# Fitting a nanobody to an AraC/XylS-type helix-turn-helix domain

The surface this nanobody covers is a patch of helices and loops, with hydrophobic and aromatic side chains bordered by acidic and basic ones. It belongs to an HTH araC/xylS-type domain-containing protein from Bacteroidota.

Target sequence: MLTIYNQTERISSNFKKLIFQNNFLESPSFFAKKLNISTSHLNDCVNSNTGKSVTYWLQNAMIVEAQRLLYYTDNDVKEIAYNLGFEDHSYFSRLFKKISNETPLSFRRKFRE

Starting nanobody: QVQLVEYGGGSVQAGGYLRLSCVASGSIFSNYDMGWYRQAPGKERELVASIFPDGDPDYADSVKGRFTISRDNAKNTVYLQMNSLKPEDTAVYYCAAFVFERGFKTYWGQGTQVTVSS

Backbone model:
Amino acid sequence: MLTIYNQTERISSNFKKLIFQNNFLESPSFFAKKLNISTSHLNDCVNSNTGKSVTYWLQNAMIVEAQRLLYYTDNDVKEIAYNLGFEDHSYFSRLFKKISNETPLSFRRKFRE
Amino acid sequence: QVQLVEYGGGSVQAGGYLRLSCVASGSIFSNYDMGWYRQAPGKERELVASIFPDGDPDYADSVKGRFTISRDNAKNTVYLQMNSLKPEDTAVYYCAAFVFERGFKTYWGQGTQVTVSS
């Protein structure tokens, strides 16, 4: 019981550390390989510990970087989306809104009141 | 790696309805964000509807209240129910999957023609 809990918490913590090491553009399999486990097992651990998927945490980290770029630069939304690896800026805007609860342009305007 | 096949296109009179489906092959469909795009002659491809793995949908303003996107993760299938069709809805409709692979890679179906006559 404690061993299973400690392993799940350890895997989830190490996953988050890898994201903070500027790896948020890497695939879920990159993290699974680094942690010497299957992608399925990584997903199970992260879901069990955090209530959110591996993909959610990567999306969240990517959108937080988008927020930083909106705040600190004058790059347009299309440029930010492409620099973060989105092939489609419409999908980027939708994902941004789902995570941030507002559009990229609305977010930028809010911080420039 | 991800192959998408659309079904259900065709011709219909204005005010009619069609149901499109898109069957995905490949790895973990239940983790993909899915969408429907359309492209009319001489226009850019536009995102019409999308749906997250949890079933959370989003729609272009031009189709809200008329179109419904849904998914069946057990069948690796996404649907677009198109009601109250207008001639302006005439386009090739493309299924898309947004797969997280070093950023978001978009996989496209071959498209299915929808024609709405007045």

Every structure and binding effect described here is computed rather than measured. Numbering runs sequentially along each chain, without an antibody scheme. Each step mutates the best binder so far, called the incumbent.

## 1. P57T

Does P57T send predicted binding up, send it down, or leave it flat?

Prediction: Flat. Neither proline nor threonine at this CDR2 position keeps a steady contact with the target, which probably explains the indifference. The starting design remains the incumbent.

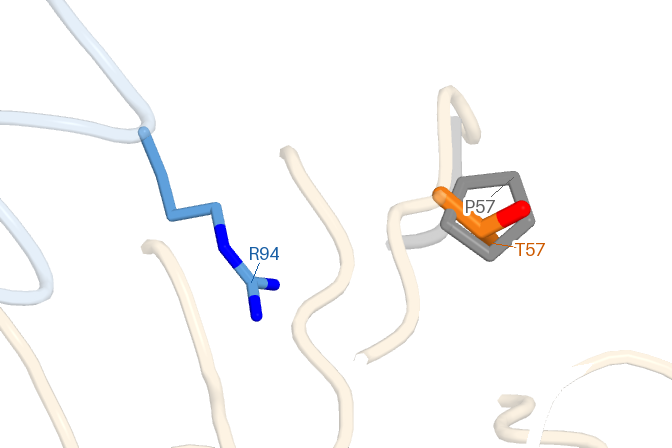
P57T near target R94, with the old side chain gray, the new one orange and target residues blue. These views use one predicted model apiece and draw its polar contacts as dashes; only those that persist from model to model count as bonds in the text.

## 2. F52L/G103A

Does F52L/G103A reduce the binder's predicted affinity?

Prediction: Yes, it reduces it greatly. In the incumbent, CDR2's F52 rests against target L95 and K98, while CDR3's G103 hydrogen-bonds to target L25, backbone to backbone. The variant cannot be placed reliably. Leucine may cover less surface, or alanine may strain the loop, but the effects cannot be separated. Both are dropped.

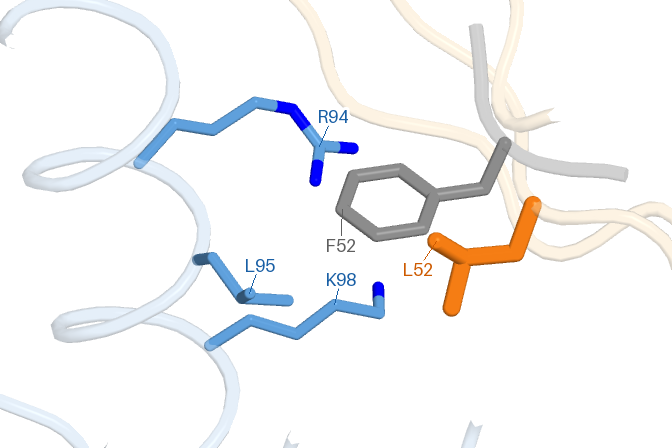
F52L with target R94, L95 and K98.

## 3. F98G

Is the F98G variant expected to bind less well than the incumbent?

Prediction: Yes, less well. The binder's F98, in CDR3, lies against target Y91. Glycine removes the ring and may loosen the loop, though the variant has no dependable pose to confirm this. Phenylalanine stays.

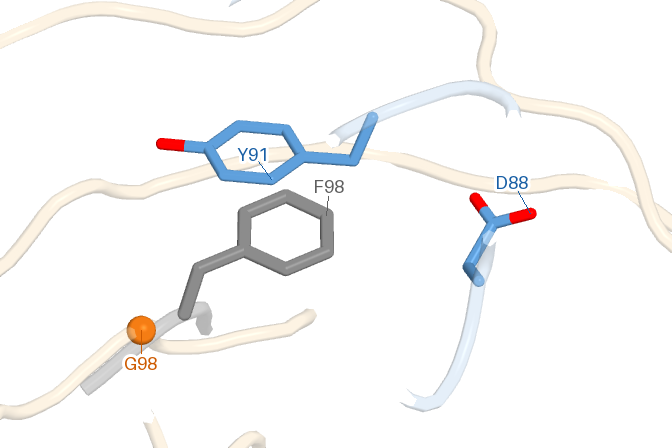
F98G with target D88 and Y91.

## 4. D56E

Is the D56E variant modelled as a poorer binder than the incumbent?

Prediction: No, a roughly equivalent one. Either acid at this CDR2 position forms a salt bridge with target K98, whose flexible side chain presumably accommodates the extra length. The incumbent stands.

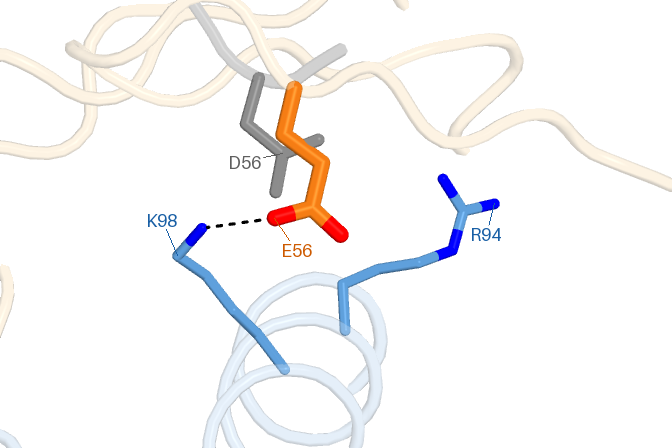
D56E with target R94 and K98.

## 5. S50R/F52M/D58Y

Does S50R/F52M/D58Y reduce computed affinity?

Prediction: Yes, affinity seems to fall sharply. In the incumbent's CDR2, S50 grazes target R94, D58 forms a salt bridge with it, and F52 covers target L95 and K98. Adding a positive charge while removing an acid beside that arginine could be unfavorable, but the variant's placement is uncertain. It is discarded.

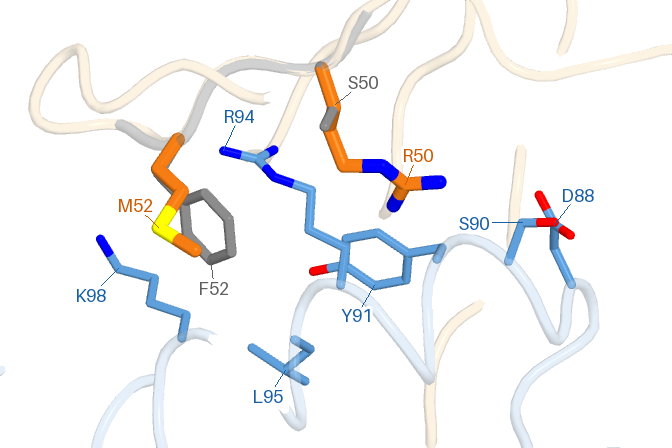
F52M and S50R, laid onto the earlier design's pose, with target D88, S90, Y91, R94, L95 and K98.

## 6. D33L/F100Y

Up, down or flat: how does D33L/F100Y affect predicted binding?

Prediction: Far down. The binder's D33, in CDR1, hydrogen-bonds to target Y91, and its F100, in CDR3, sits against target L58 and M62. Leucine's side chain cannot make that bond, and tyrosine brings a hydroxyl to a greasy patch. With no trustworthy pose, either could be responsible, and neither is kept.

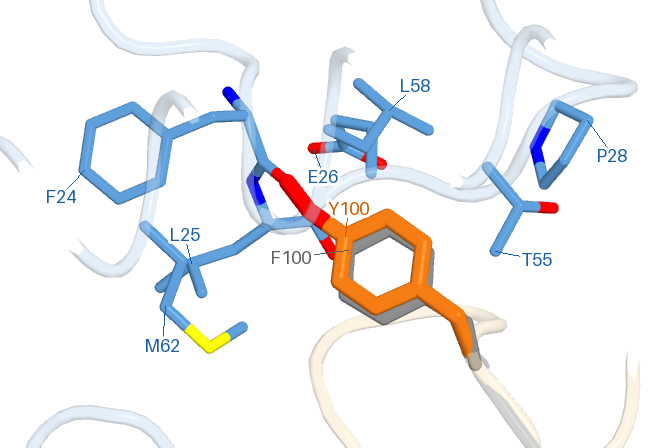
F100Y with target residues including P28, T55, L58 and M62.

## 7. P53S

Does P53S reduce the binder's expected affinity?

Prediction: No, it raises it. Neither residue at this CDR2 position touches the target steadily, but the binder's D58 gains a backbone hydrogen bond to target R94. Replacing the rigid proline may let the loop settle differently. This variant becomes the incumbent.

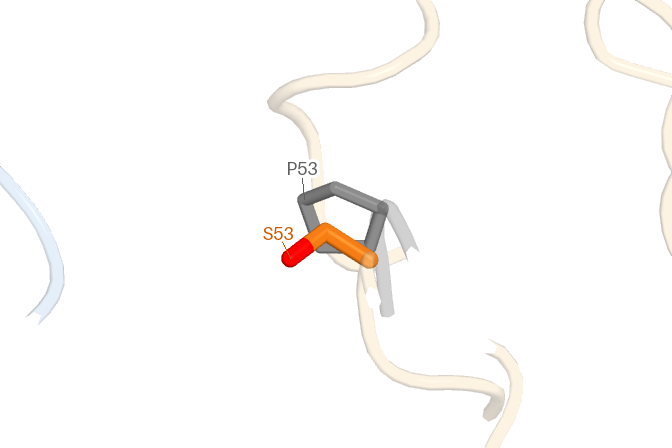
P53S, with no target residue close enough to be drawn.

## 8. S50K

Is the S50K variant predicted to bind less well than the incumbent?

Prediction: Yes, far less well. The incumbent's S50 now hydrogen-bonds to target R94, whereas the lysine variant finds no convincing pose. A long, positive side chain probably crowds or repels the arginine. Serine stays.

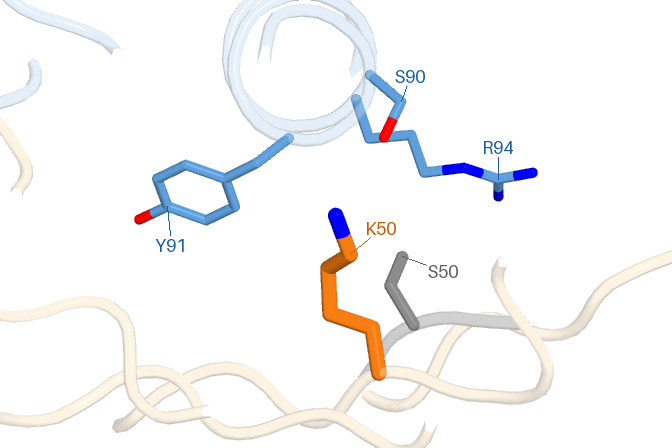
S50K with target S90, Y91 and R94.

## 9. D33F/G103Y/F104M

Is D33F/G103Y/F104M expected to make a poorer binder?

Prediction: Yes, a much poorer one. The incumbent's D33 hydrogen-bonds to target Q59 and Y91, and its G103 brushes the surface. Its F104, in CDR3, nestles among target Q59, M62, F86, Y91 and L95. The new rings may not fit, although the variant's geometry is too uncertain to tell. The incumbent is unchanged.

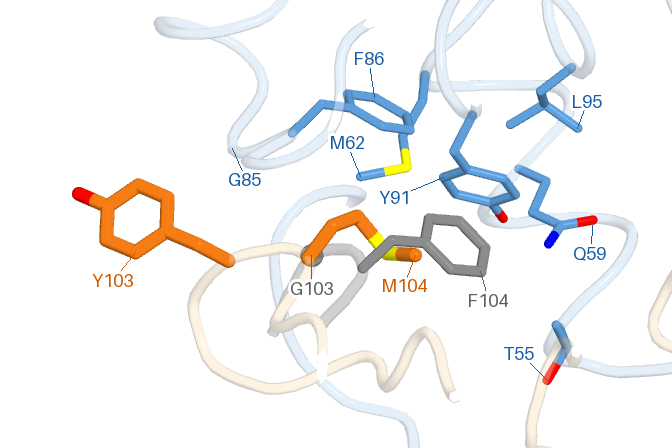
F104M and G103Y with target residues including Q59, M62, G85, F86 and Y91.

## 10. F52Y/Y59D/T106W

Does F52Y/Y59D/T106W reduce modelled affinity?

Prediction: Yes, affinity seems to drop steeply. Binder Y52 still meets target L95 and K98 but leaves R94. In CDR3, W106 lies against target F86 and E87, giving up threonine's backbone hydrogen bond to E87. CDR2's D59 gains a backbone hydrogen bond to target R94, yet binder L47, S50 and D58 lose hydrogen bonds to it. That disturbed network may explain the decline, and the mutations are dropped.

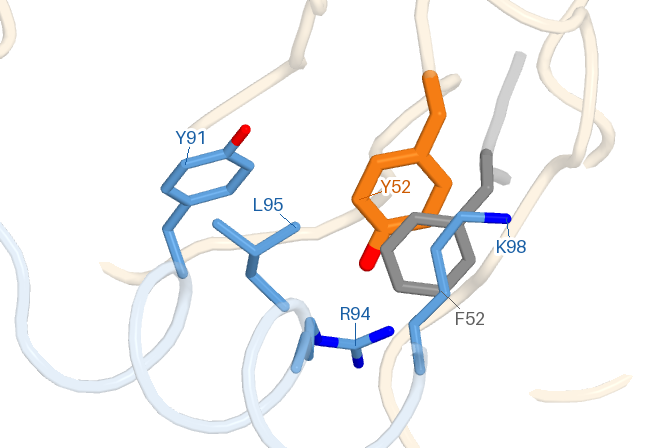
F52Y with target Y91, R94, L95 and K98.

## 11. F52V/F104I

Is predicted binding up, down or flat with F52V/F104I?

Prediction: Flat. Binder V52 retains only target K98. Binder I104 gives up target Q59 and L95 but keeps M62, F86 and Y91, along with backbone bonds to G85 and E87. The binder's F100 now reaches target Q59, while CDR2 loses polar links to target R94 and K98. The contacts do not explain why these losses cost so little. The incumbent stays.

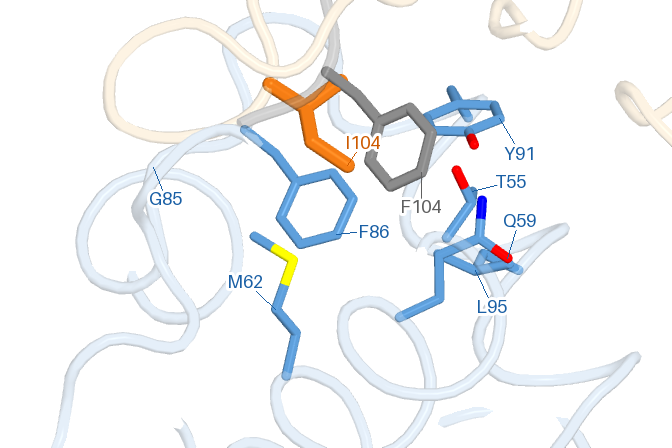
F104I with target residues including Q59, M62, F86, Y91 and L95.

## 12. S50R/D58N

Does S50R/D58N reduce predicted affinity?

Prediction: Yes, it reduces it. Binder R50 hydrogen-bonds to target S90 instead of R94 and leans on Y91. Binder N58 still touches target R94 but lacks aspartate's salt bridges to R94 and K97. Framework residues Y37 and L47 also lose contacts, and new CDR3 packing apparently fails to compensate. The pair is set aside.

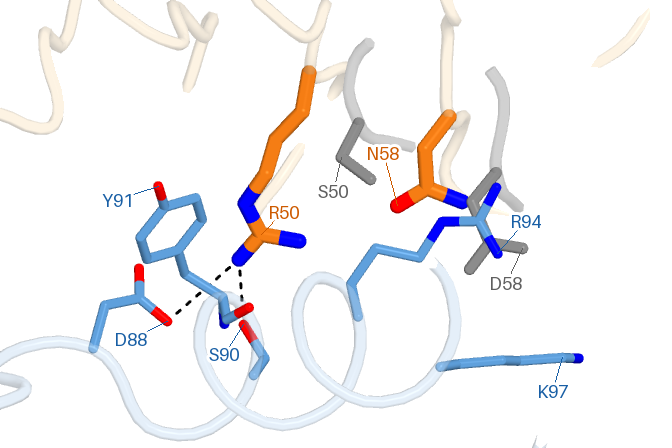
S50R and D58N with target D88, S90, Y91, R94 and K97.

## 13. D33S/K105V

Is the D33S/K105V variant computed to bind less well than the incumbent?

Prediction: Yes, far less well. Binder S33 keeps the hydrogen bond to target Y91 but loses the one to Q59. In CDR3, V105 touches target E87 without lysine's salt bridge. Either polar loss could matter, despite new packing between binder F52 and target Y91. Neither mutation is kept.

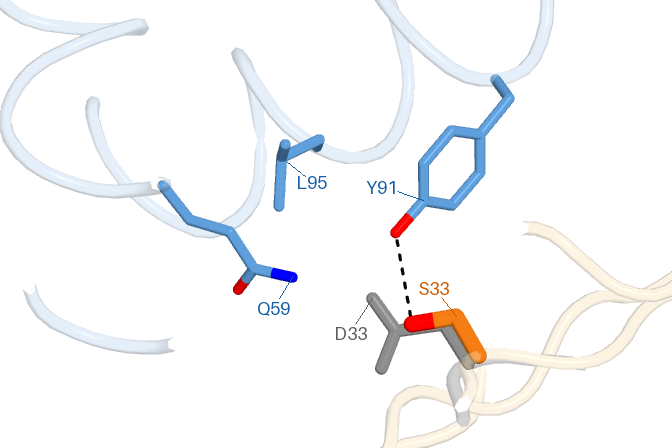
D33S with target Q59, Y91 and L95.

## 14. F98H/F104I

Is the F98H/F104I variant predicted to be a poorer binder?

Prediction: No, it is a better one. Binder H98 preserves the contact with target Y91. Binder I104 again holds target M62, F86 and Y91 and its backbone bonds, while binder F100 reaches target Q59. Hydrogen bonds from binder L47, S50 and D58 to target R94 disappear, so the contacts do not readily explain the gain. Both mutations enter the incumbent, with neither tested alone.

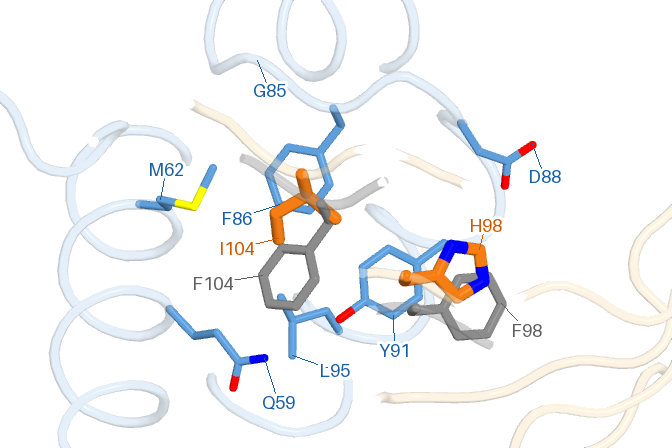
F104I and F98H with target residues including M62, F86, D88 and Y91.

## 15. F52D/G103I/I104Y

Does F52D/G103I/I104Y reduce expected affinity?

Prediction: Yes, affinity seems to decrease greatly. Binder D52 trades aromatic packing for a salt bridge to target K98. Binder I103 touches target G85 but loses glycine's backbone bond to L25, and binder Y104 adds a hydrogen bond to target Q59. The whole nanobody shifts, perhaps because of the added CDR3 bulk. Its N31 finds new partners, while its framework lets go of target D88 and S90. The variant is discarded.

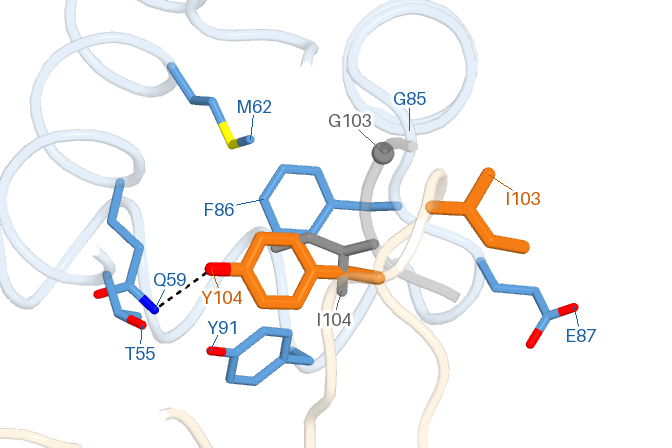
I104Y and G103I with target residues including Q59, M62, G85, F86 and Y91.

## 16. P57T/D58S/F100I

Up, down or flat: where does P57T/D58S/F100I take modelled binding?

Prediction: Up. Binder S58 replaces the salt bridge to target R94 with side-chain and backbone hydrogen bonds, and binder L47 and S50 regain their bonds to it. Binder I100 keeps target P28, L58 and M62 and exchanges Q59 for T55, while binder R102 gains a backbone bond to target L25. Binder T57 has no steady contact and is neutral in step 1, making the other mutations likelier contributors. All three join the incumbent.

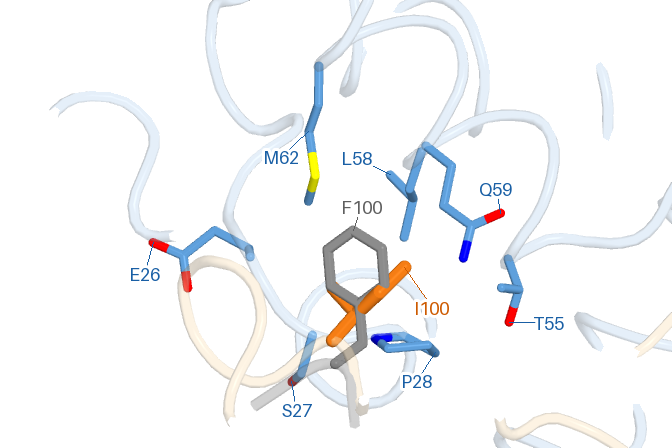
F100I with target residues including P28, T55, L58, Q59 and M62.

## 17. H98Q

Does H98Q reduce the binder's computed affinity?

Prediction: No, it leaves it about as is. Glutamine rests against target Y91 as histidine does, suggesting that a ring is not essential here. Binder S58 loses its packing against target R94 at little apparent cost. Histidine is retained.

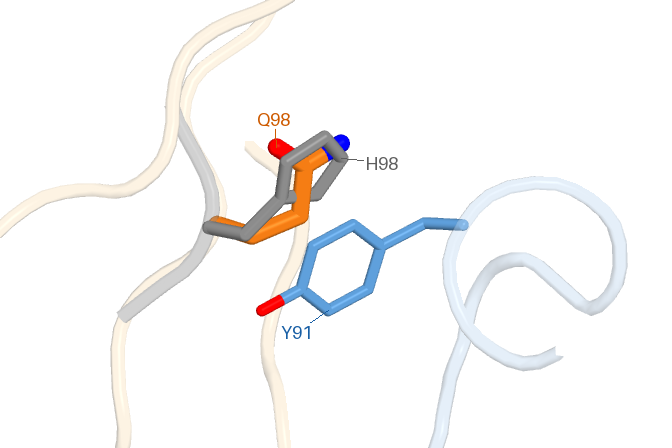
H98Q with target Y91.

## What does this target want from a binder?

The best design carries P53S/P57T/D58S/F98H/F100I/F104I and is predicted to bind far better than the start, with a confidently modelled interface.

Final sequence: QVQLVEYGGGSVQAGGYLRLSCVASGSIFSNYDMGWYRQAPGKERELVASIFSDGDTSYADSVKGRFTISRDNAKNTVYLQMNSLKPEDTAVYYCAAHVIERGIKTYWGQGTQVTVSS

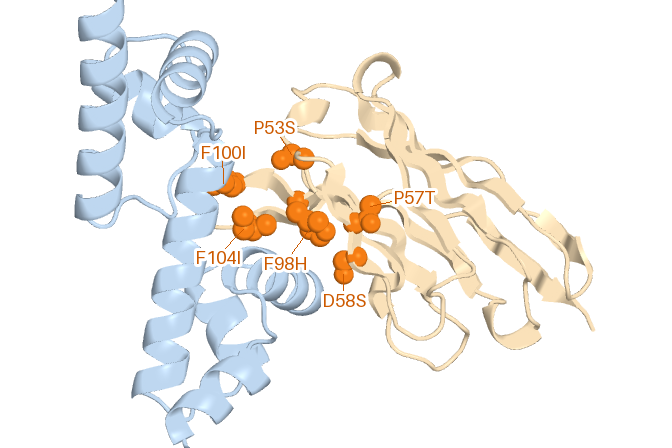
The final complex, with the target pale blue, the binder pale orange and side chains that differ from the start as orange spheres.

In CDR3, the predictions favor hydrophobic side chains at 100, facing target P28, L58 and M62, and at 104, facing target M62, F86 and Y91. Isoleucine serves at both. Binder position 98 appears to need a side chain that reaches target Y91, such as histidine or glutamine. Backbone bonds to target L25, G85 and E87 secure the loop.

Around that core, the predictions favor matched polar partners. Binder D33 meets target Q59 and Y91, binder Y37 meets target D88, and binder R102 and K105 face target E26 and E87. In CDR2, serines at 50 and 58 hydrogen-bond to target R94, acids at 54 and 56 pair with target K98, and F52 covers target L95. Serine is preferred to proline at binder position 53, even without direct contact.

The clearest thing to avoid is a long, positive side chain at binder position 50, beside target R94, followed by glycine at binder position 98. Every variant replacing binder D33 or G103 also fares far worse in the predictions, though always alongside other mutations, so keeping them is a reasonable precaution.